# Designing a minibinder for a VanZ-like domain-containing protein from Candidatus Yanofskybacteria

Target sequence: MIKIKFGVRLNLMKKSLIFLVILFLTNLPSIYYSWYLKIYGFDTIQHFLGGFFVAMFMTAYLAEHLRQKYYYKNIIIITGATVLVGVLWEFSEYTANQTLINPIYRWFGIKAYFMGDLRDTVKDLLMDNIGALAFCAFHFLRSGNAHKT

Starting binder: MSPDEIVALAIIVLMLGPLSKEEAIELTYLIGKYMGLDAMEPEDPEELKEMEETLKRMSELAEKVKKRAAQ

The two are predicted to dock like this:
Amino acid sequence: MIKIKFGVRLNLMKKSLIFLVILFLTNLPSIYYSWYLKIYGFDTIQHFLGGFFVAMFMTAYLAEHLRQKYYYKNIIIITGATVLVGVLWEFSEYTANQTLINPIYRWFGIKAYFMGDLRDTVKDLLMDNIGALAFCAFHFLRSGNAHKT
Amino acid sequence: MSPDEIVALAIIVLMLGPLSKEEAIELTYLIGKYMGLDAMEPEDPEELKEMEETLKRMSELAEKVKKRAAQ
Repeated sequence: MIKIKFGVRLNLMKKSLIFLVILFLTNLPSIYYSWYLKIYGFDTIQHFLGGFFVAMFMTAYLAEHLRQKYYYKNIIIITGATVLVGVLWEFSEYTANQTLINPIYRWFGIKAYFMGDLRDTVKDLLMDNIGALAFCAFHFLRSGNAHKT
Repeated sequence: MSPDEIVALAIIVLMLGPLSKEEAIELTYLIGKYMGLDAMEPEDPEELKEMEETLKRMSELAEKVKKRAAQ
């Protein structure tokens, strides 16, 4: 492990996954109580923290592909990987809209919406990227240590 | 409470609690700052102090909101 000790790498992966699960699970109460429609900025915060923790996970997961002193390239790699996850998540929302709305309505009588319009998708991906950059700033740019980028 | 438990509480409170907009912004910042510093695994006493202060402020704000939600 070139930049990060083995134990630190595992701890980062575990912590980021746990907090991503917690963040994901807050969606269930927010959908049930319609908090997306009632709380301005809820979706924005969720995507910011989502991007932040995915970047944390990706930094640990891709650690062997990151090089000391190549902080610019490291940031591109980590933010690119994070935004890819964000794009796949938006694809999952689109797929759910195309396949799950009718079954959910038929079985439960609930009209589900998994995806907003294109403007909402663009904003979501922007906030994913901003969250990832915030993590990268703390992780790659704050250190004066010769062992980091 | 352990640092990880405080962060978990802060995330739950941030997403589900009765926060003002200013409290939500501050709590988001505190979570990001603490977790960003923690990811560097600092040994510098000043950075360790900064982490401790951030965690303390995070815990205070999260508990304040948690109490408000219980009323």

All structures and binding changes here came from computer prediction, and none was measured in the lab.

## p.Leu14Ile, p.Met15Leu, p.Glu47Asn

Taken together, these changes were predicted to disfavor binding, so the starting binder remained the template, the best design so far. In its first helix, Leu14 had rested on target Ile45 and Met15 on target Leu23, Thr26, Phe42 and Gln46, while Glu47 in the third helix only grazed target Arg142. The variant could not be placed reliably, perhaps because branched leucine lacks methionine's reach.

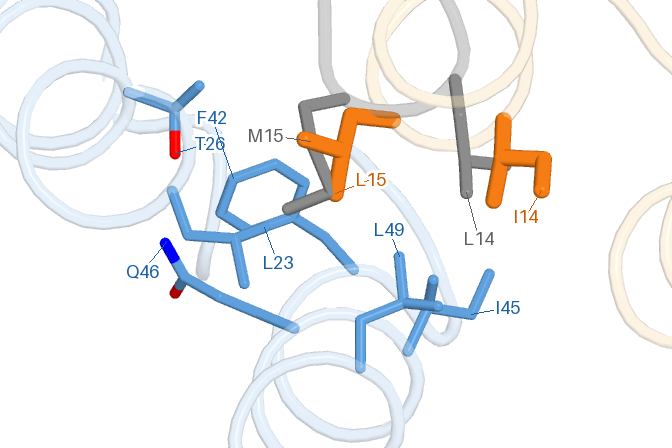
p.Met15Leu and p.Leu14Ile near target Leu23, Thr26, Phe42 and Ile45, with old side chains gray, new ones orange and target residues blue. Only one of the repeated predictions is pictured each time, with dashes for its possible hydrogen bonds; some don't hold up in repeat predictions, and the text doesn't count them.

## p.Lys33His, p.Gly36Ser, p.Glu41Gly

The predicted change in binding was a large increase, and this variant became the template. In the second helix, Ser36 settled against target Phe138, which Gly36 had only brushed, while His33 largely gave up lysine's contact with that ring. Gly41 in the following loop nearly lost touch with target Val8, and binder Glu43 gained a salt bridge to target Lys5. Better seating of this region may explain the gain, though no single change could be credited.

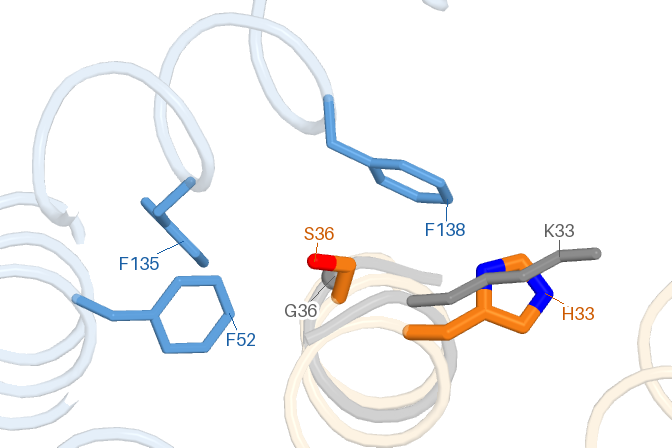
p.Gly36Ser and p.Lys33His near target Phe52, Phe135 and Phe138.

## p.Leu16Tyr, p.Leu37Ile, p.Ala39Glu

With these changes, the binder was predicted to bind much more loosely, and no dependable complex emerged. Leu16 had lain against target Thr26 and Pro29, Leu37 against target Phe138, and Ala39 against target Leu12 and Phe135. Putting a charge into that last, nonpolar site was one plausible cost.

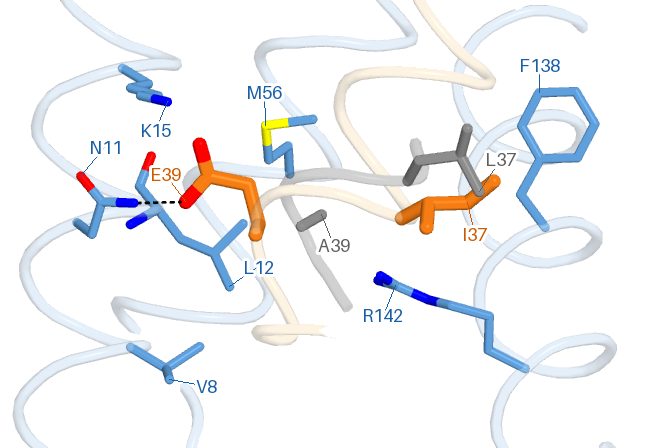
p.Ala39Glu and p.Leu37Ile near target Leu12, Met56 and Phe138.

## p.Thr28Val

Taken on its own, p.Thr28Val appeared in the model to disfavor binding strongly, leaving the binder's position uncertain. Thr28, in the second helix, had contacted target Phe48. Valine has nearly the same shape, which suggested that threonine's hydroxyl mattered, although the contacts did not show how.

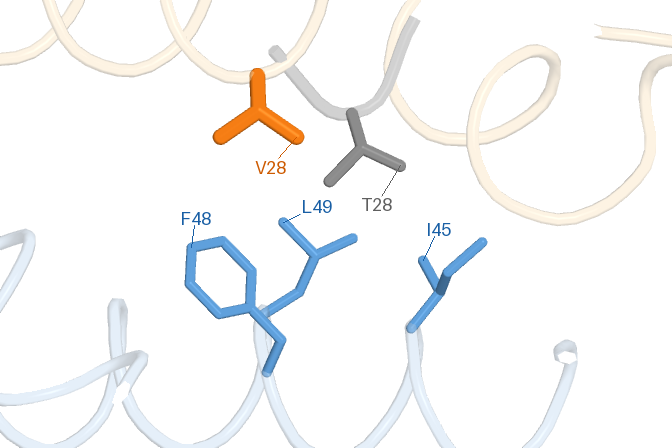
p.Thr28Val near target Ile45, Phe48 and Leu49.

## p.Ser36Met

The computed effect of p.Ser36Met was a large decrease in binding, with no trustworthy placement. Serine had fitted against target Phe138. Methionine usually suits aromatic neighbors, but was probably too long for this gap.

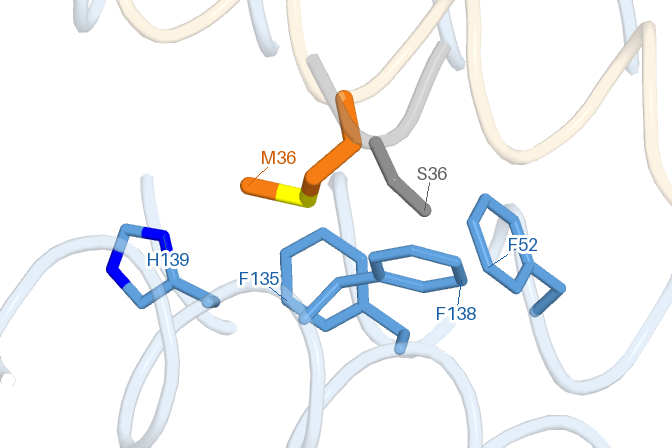
p.Ser36Met near target Phe52, Phe135, Phe138 and His139.

## p.Ile11Tyr, p.Met15Tyr, p.Met35Ser

Once these changes were made, predicted binding was far weaker and the complex was poorly defined. Ile11 had covered target Phe19, Ile22, Leu23 and Phe53; Met15 the patch around target Thr26 and Phe42; and Met35 target Phe19, Phe52, Phe53 and Met56. The tyrosines may have crowded their sites while serine left a hydrophobic hollow unfilled.

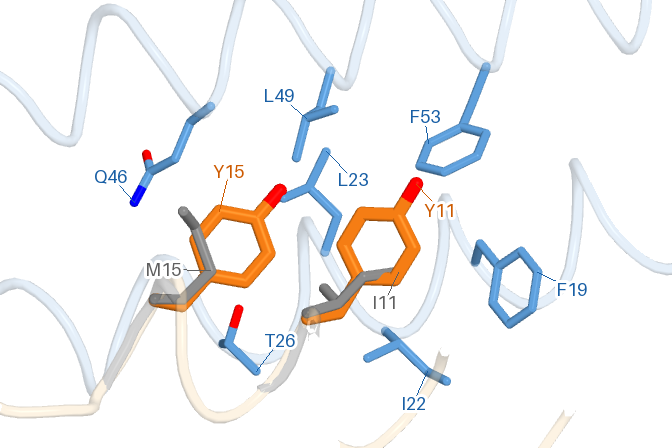
p.Met15Tyr and p.Ile11Tyr, overlaid on the template's pose, near target Phe19, Leu23, Thr26 and Phe53.

## p.Leu16Ile, p.Leu19Tyr, p.Ser36Arg

As a set, these changes were predicted to disfavor binding heavily, and the fit was unresolved. Leu16 had touched target Thr26 and Pro29, whereas the binder's loop residue Leu19 had no consistent partner. Arg36, like methionine before it, may have been too large beside target Phe138.

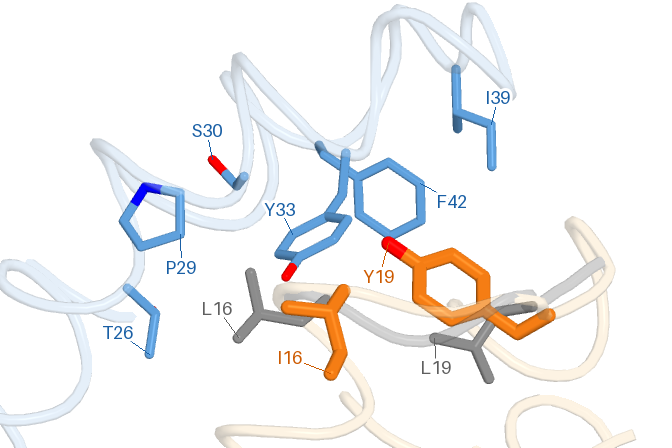
p.Leu16Ile and p.Leu19Tyr, overlaid on the template's pose, near target Thr26, Pro29 and Tyr33.

## p.Val7Leu, p.Ala8Asp, p.Leu14Ser

The predicted result was a steep drop in binding, without a reliable complex. Along the first helix, Val7 had met target Phe19, Ala8 had skimmed target Phe19 and Ile22, and Leu14 had met target Ile45. Aspartate and serine probably made this face too polar for those greasy partners.

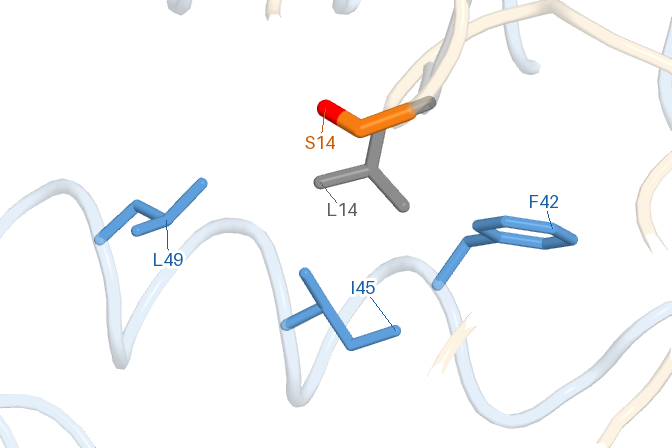
p.Leu14Ser, overlaid on the template's pose, near target Phe42, Ile45 and Leu49.

## p.Met35Trp, p.Asp38Tyr, p.Ala39Phe

Carrying these changes, the binder was expected to bind much more loosely and found no clear position. Tyr38 removed the charge that had paired with target Lys15. Rigid rings may also have overfilled the sites of Met35, among the target's phenylalanines, and Ala39, beside target Leu12 and Phe135.

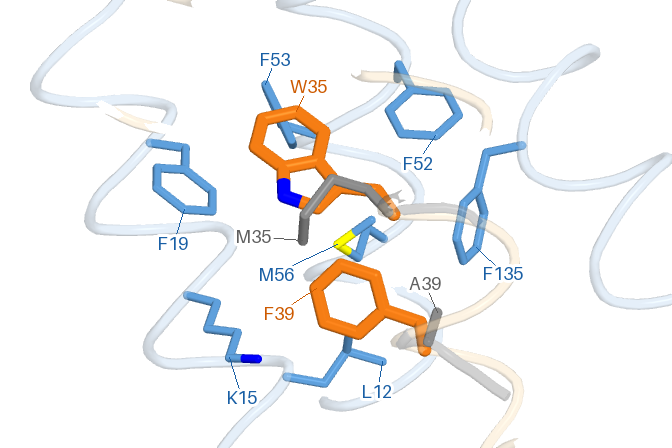
p.Ala39Phe and p.Met35Trp, overlaid on the template's pose, near target Leu12, Phe19, Phe52 and Phe135.

## p.Ala39Ser

By itself, p.Ala39Ser appeared about binding-neutral in the prediction, and the template kept alanine. Serine preserved the contacts with target Leu12 and Phe135 and added a hydrogen bond to target His139. That bond may only have repaid the cost of shielding a hydroxyl from water.

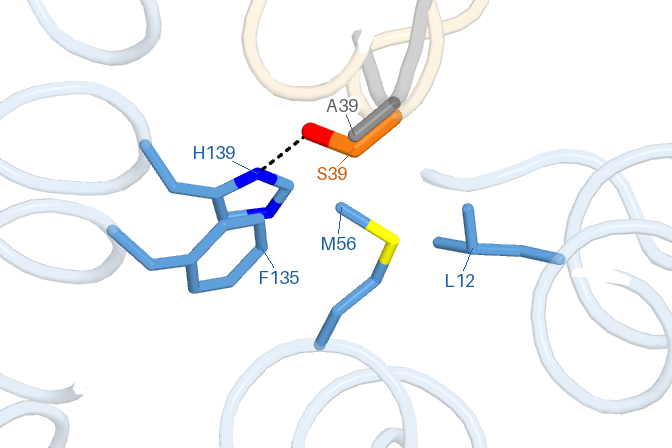
p.Ala39Ser near target Leu12, Phe135 and His139.

## p.Val7Asp, p.Ile12Lys, p.Glu43Asp

The modelled change in binding was a large decrease, with the binder's placement in doubt. Val7 and Ile12 had leaned on target Phe19 and Ile22, respectively, both poor partners for charged groups. Asp43 kept its charge but had less reach toward target Lys5.

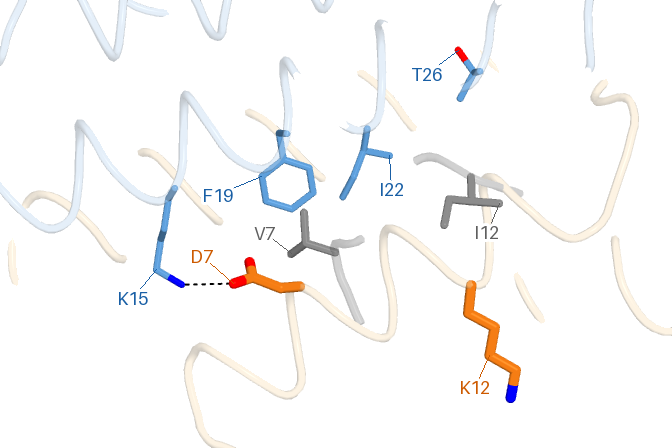
p.Val7Asp and p.Ile12Lys near target Lys15, Phe19 and Ile22.

## p.Val7Leu, p.Asp38Val, p.Glu43Leu

With these changes in place, the binder was predicted to hold the target far more loosely, in no definite arrangement. Replacing Asp38 and Glu43 ruled out their salt bridges to target Lys15 and Lys5, a likely cost. Leu7 also added bulk beside target Phe19.

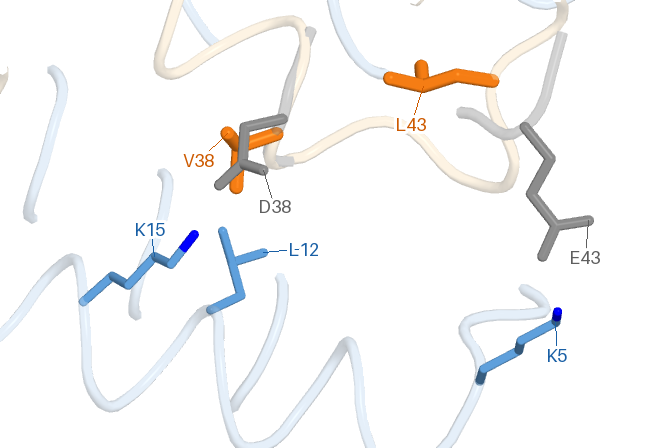
p.Asp38Val and p.Glu43Leu, overlaid on the template's pose, near target Lys5, Leu12 and Lys15.

## p.Leu16Trp, p.His33Val, p.Glu43Met

Together, these changes were computed to disfavor binding strongly and gave no convincing complex. Tryptophan may have been too bulky for Leu16's place on target Thr26 and Pro29, and Met43 could not pair with target Lys5. His33 had made only a glancing contact with target Phe138.

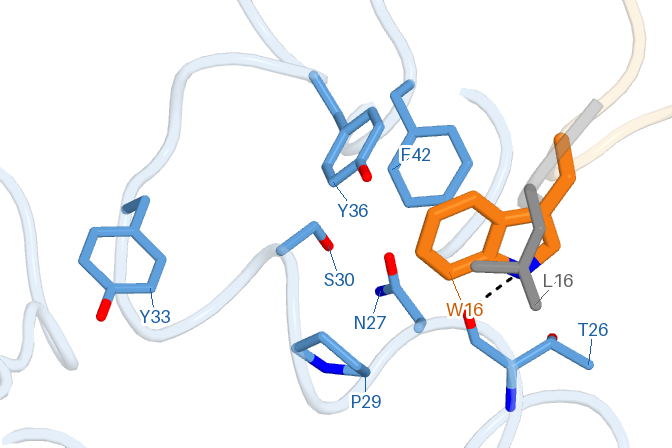
p.Leu16Trp near target Thr26, Pro29 and Tyr33.

## p.Leu14Glu, p.Leu16Ile, p.Met40Arg

The predicted effect on binding was a decrease. Met40, at the end of the second helix, had packed against target Phe138 and Arg142; Arg40 instead put a positive charge near that arginine, probably repelling it. Glu14 still touched target Ile45, and Ile16 kept target Thr26 but traded Pro29 for Trp35. Binder Lys21 gained a contact with target Tyr40, while binder Ala39 lost target Leu12.

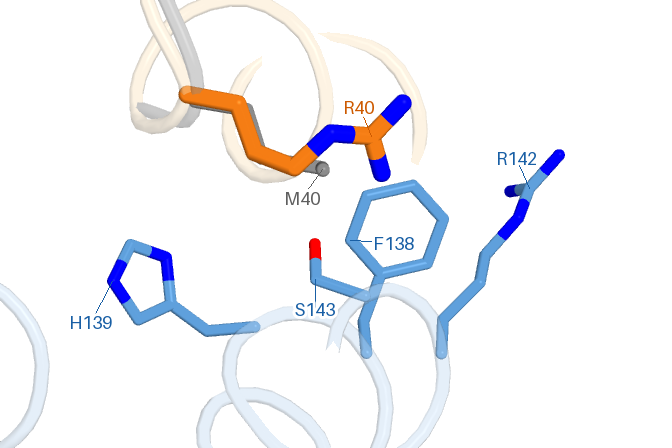
p.Met40Arg near target Phe138, His139 and Arg142.

## p.Ala39Val, p.Met40Glu, p.Glu43Asp

Once these changes were introduced, the binder was predicted to bind much more loosely. Val39 added target Met56 to alanine's partners, and Glu40 left target Phe138 to touch His139 and form a salt bridge with Arg142. Asp43 lost the bridge to target Lys5. The lost contacts may have outweighed the new ones, or valine may have crowded its site.

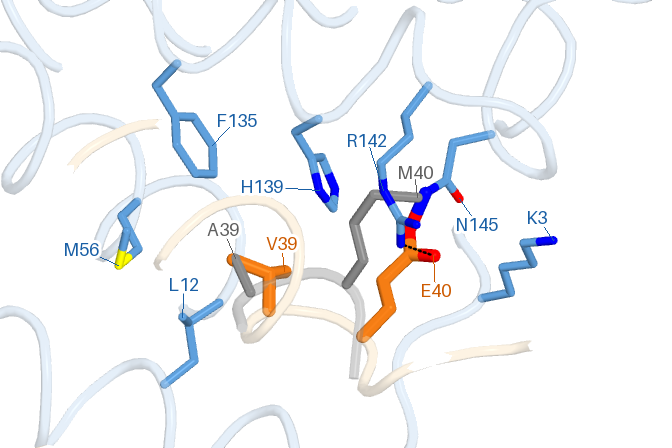
p.Ala39Val and p.Met40Glu near target Met56, Phe135, His139 and Arg142.

## p.Ile12Met, p.Leu14Met, p.Met40Phe

In combination, these changes appeared to disfavor predicted binding sharply, and the binder could not be positioned with confidence. The original residues had contacted target Ile22, Ile45 and Phe138, respectively. All the replacements were hydrophobic too, suggesting that shape mattered as well.

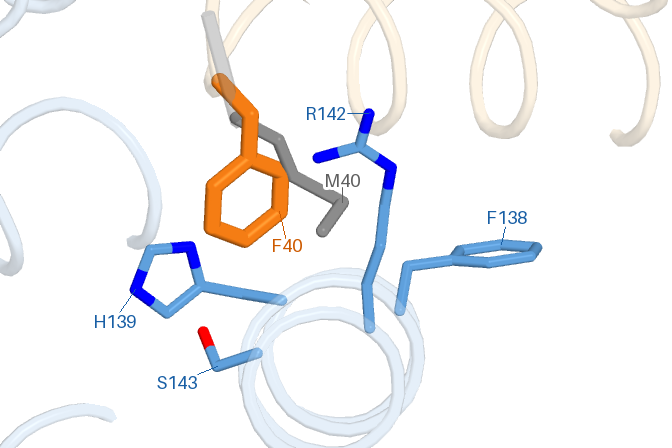
p.Met40Phe near target Phe138, His139 and Arg142.

## p.Ala8Val, p.Ile31Leu, p.Glu43Leu

The computed change in binding was a large decrease, with no settled complex. Ala8 had only skimmed target Phe19 and Ile22, and Ile31 in the second helix had just reached target Leu49 and Phe53. Losing Glu43's bridge to target Lys5 may again have contributed.

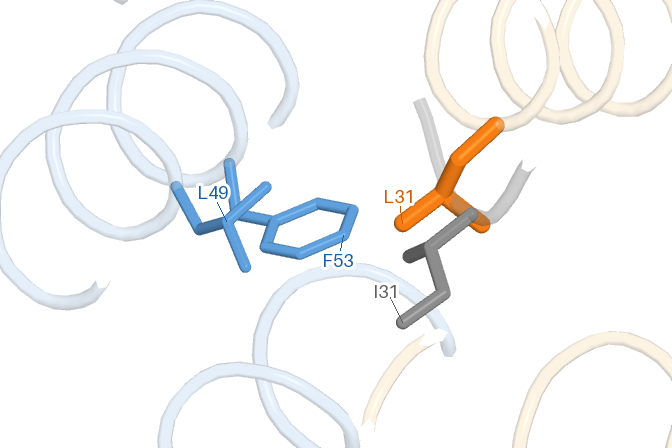
p.Ile31Leu near target Leu49 and Phe53.

## p.Val7Met

With p.Val7Met, the binder was predicted to bind far more loosely. Met7 still contacted target Phe19, but binder Asp4 no longer packed against target Lys15, and binder Met35 lost target Phe52 and Phe53. The longer side chain may have levered the binder away from these partners.

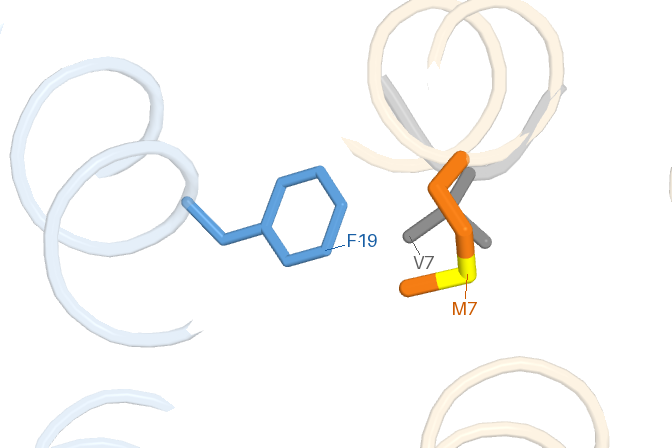
p.Val7Met near target Phe19.

## p.Gly32Thr

Taken alone, p.Gly32Thr was predicted to favor binding, and it entered the template. Gly32, in the second helix, had hardly reached target Phe52, whereas threonine packed against both target Phe48 and Phe52. Its compact side chain probably filled space that glycine had left empty.

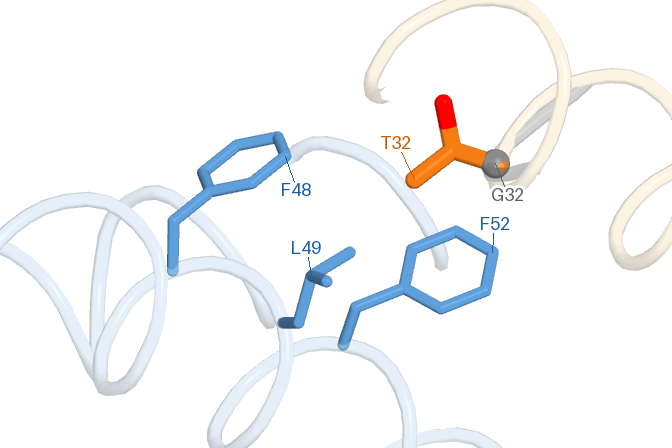
p.Gly32Thr near target Phe48, Leu49 and Phe52.

## The resulting design

The best design carried p.Gly32Thr, p.Lys33His, p.Gly36Ser and p.Glu41Gly. It had a confidently modelled interface and was predicted to bind far better than the starting binder.

Final binder: MSPDEIVALAIIVLMLGPLSKEEAIELTYLITHYMSLDAMGPEDPEELKEMEETLKRMSELAEKVKKRAAQ

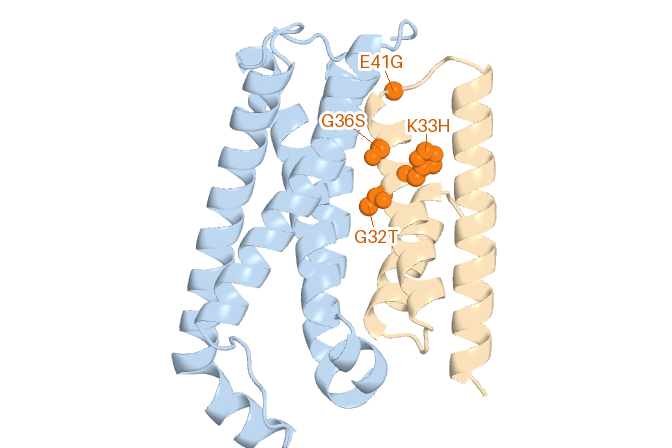
The final complex, with the target pale blue, the binder pale orange and side chains that differ from the start as orange spheres.

## What this target wants from a binder

The predictions favored close-fitting aliphatic side chains against the target's hydrophobic helices. Binder Val7, Ile11 and Met35 gathered around target Phe19, with Met35 also reaching Phe52, Phe53 and Met56. Binder Ile12, Leu14, Met15 and Leu16 covered target Ile22, Ile45, Thr26 and Pro29.

Along the binder's second helix, the predictions favored small residues: threonine at 28 and 32 against target Phe48, serine at 36 against target Phe138, and alanine or serine at 39 against target Phe135. Binder Leu37 and Met40 added nonpolar contact with target Phe138. At the edges, binder Asp4 and Asp38 paired with target Lys15, Glu43 with target Lys5, and Glu47 with target Lys148.

The clearest changes to avoid, each tested alone, were methionine at binder position 7 or 36 and valine at 28. Aromatic replacements, charges on the hydrophobic face and loss of Glu43 also accompanied weaker predicted binding, but only in combined variants, so their individual costs remained uncertain.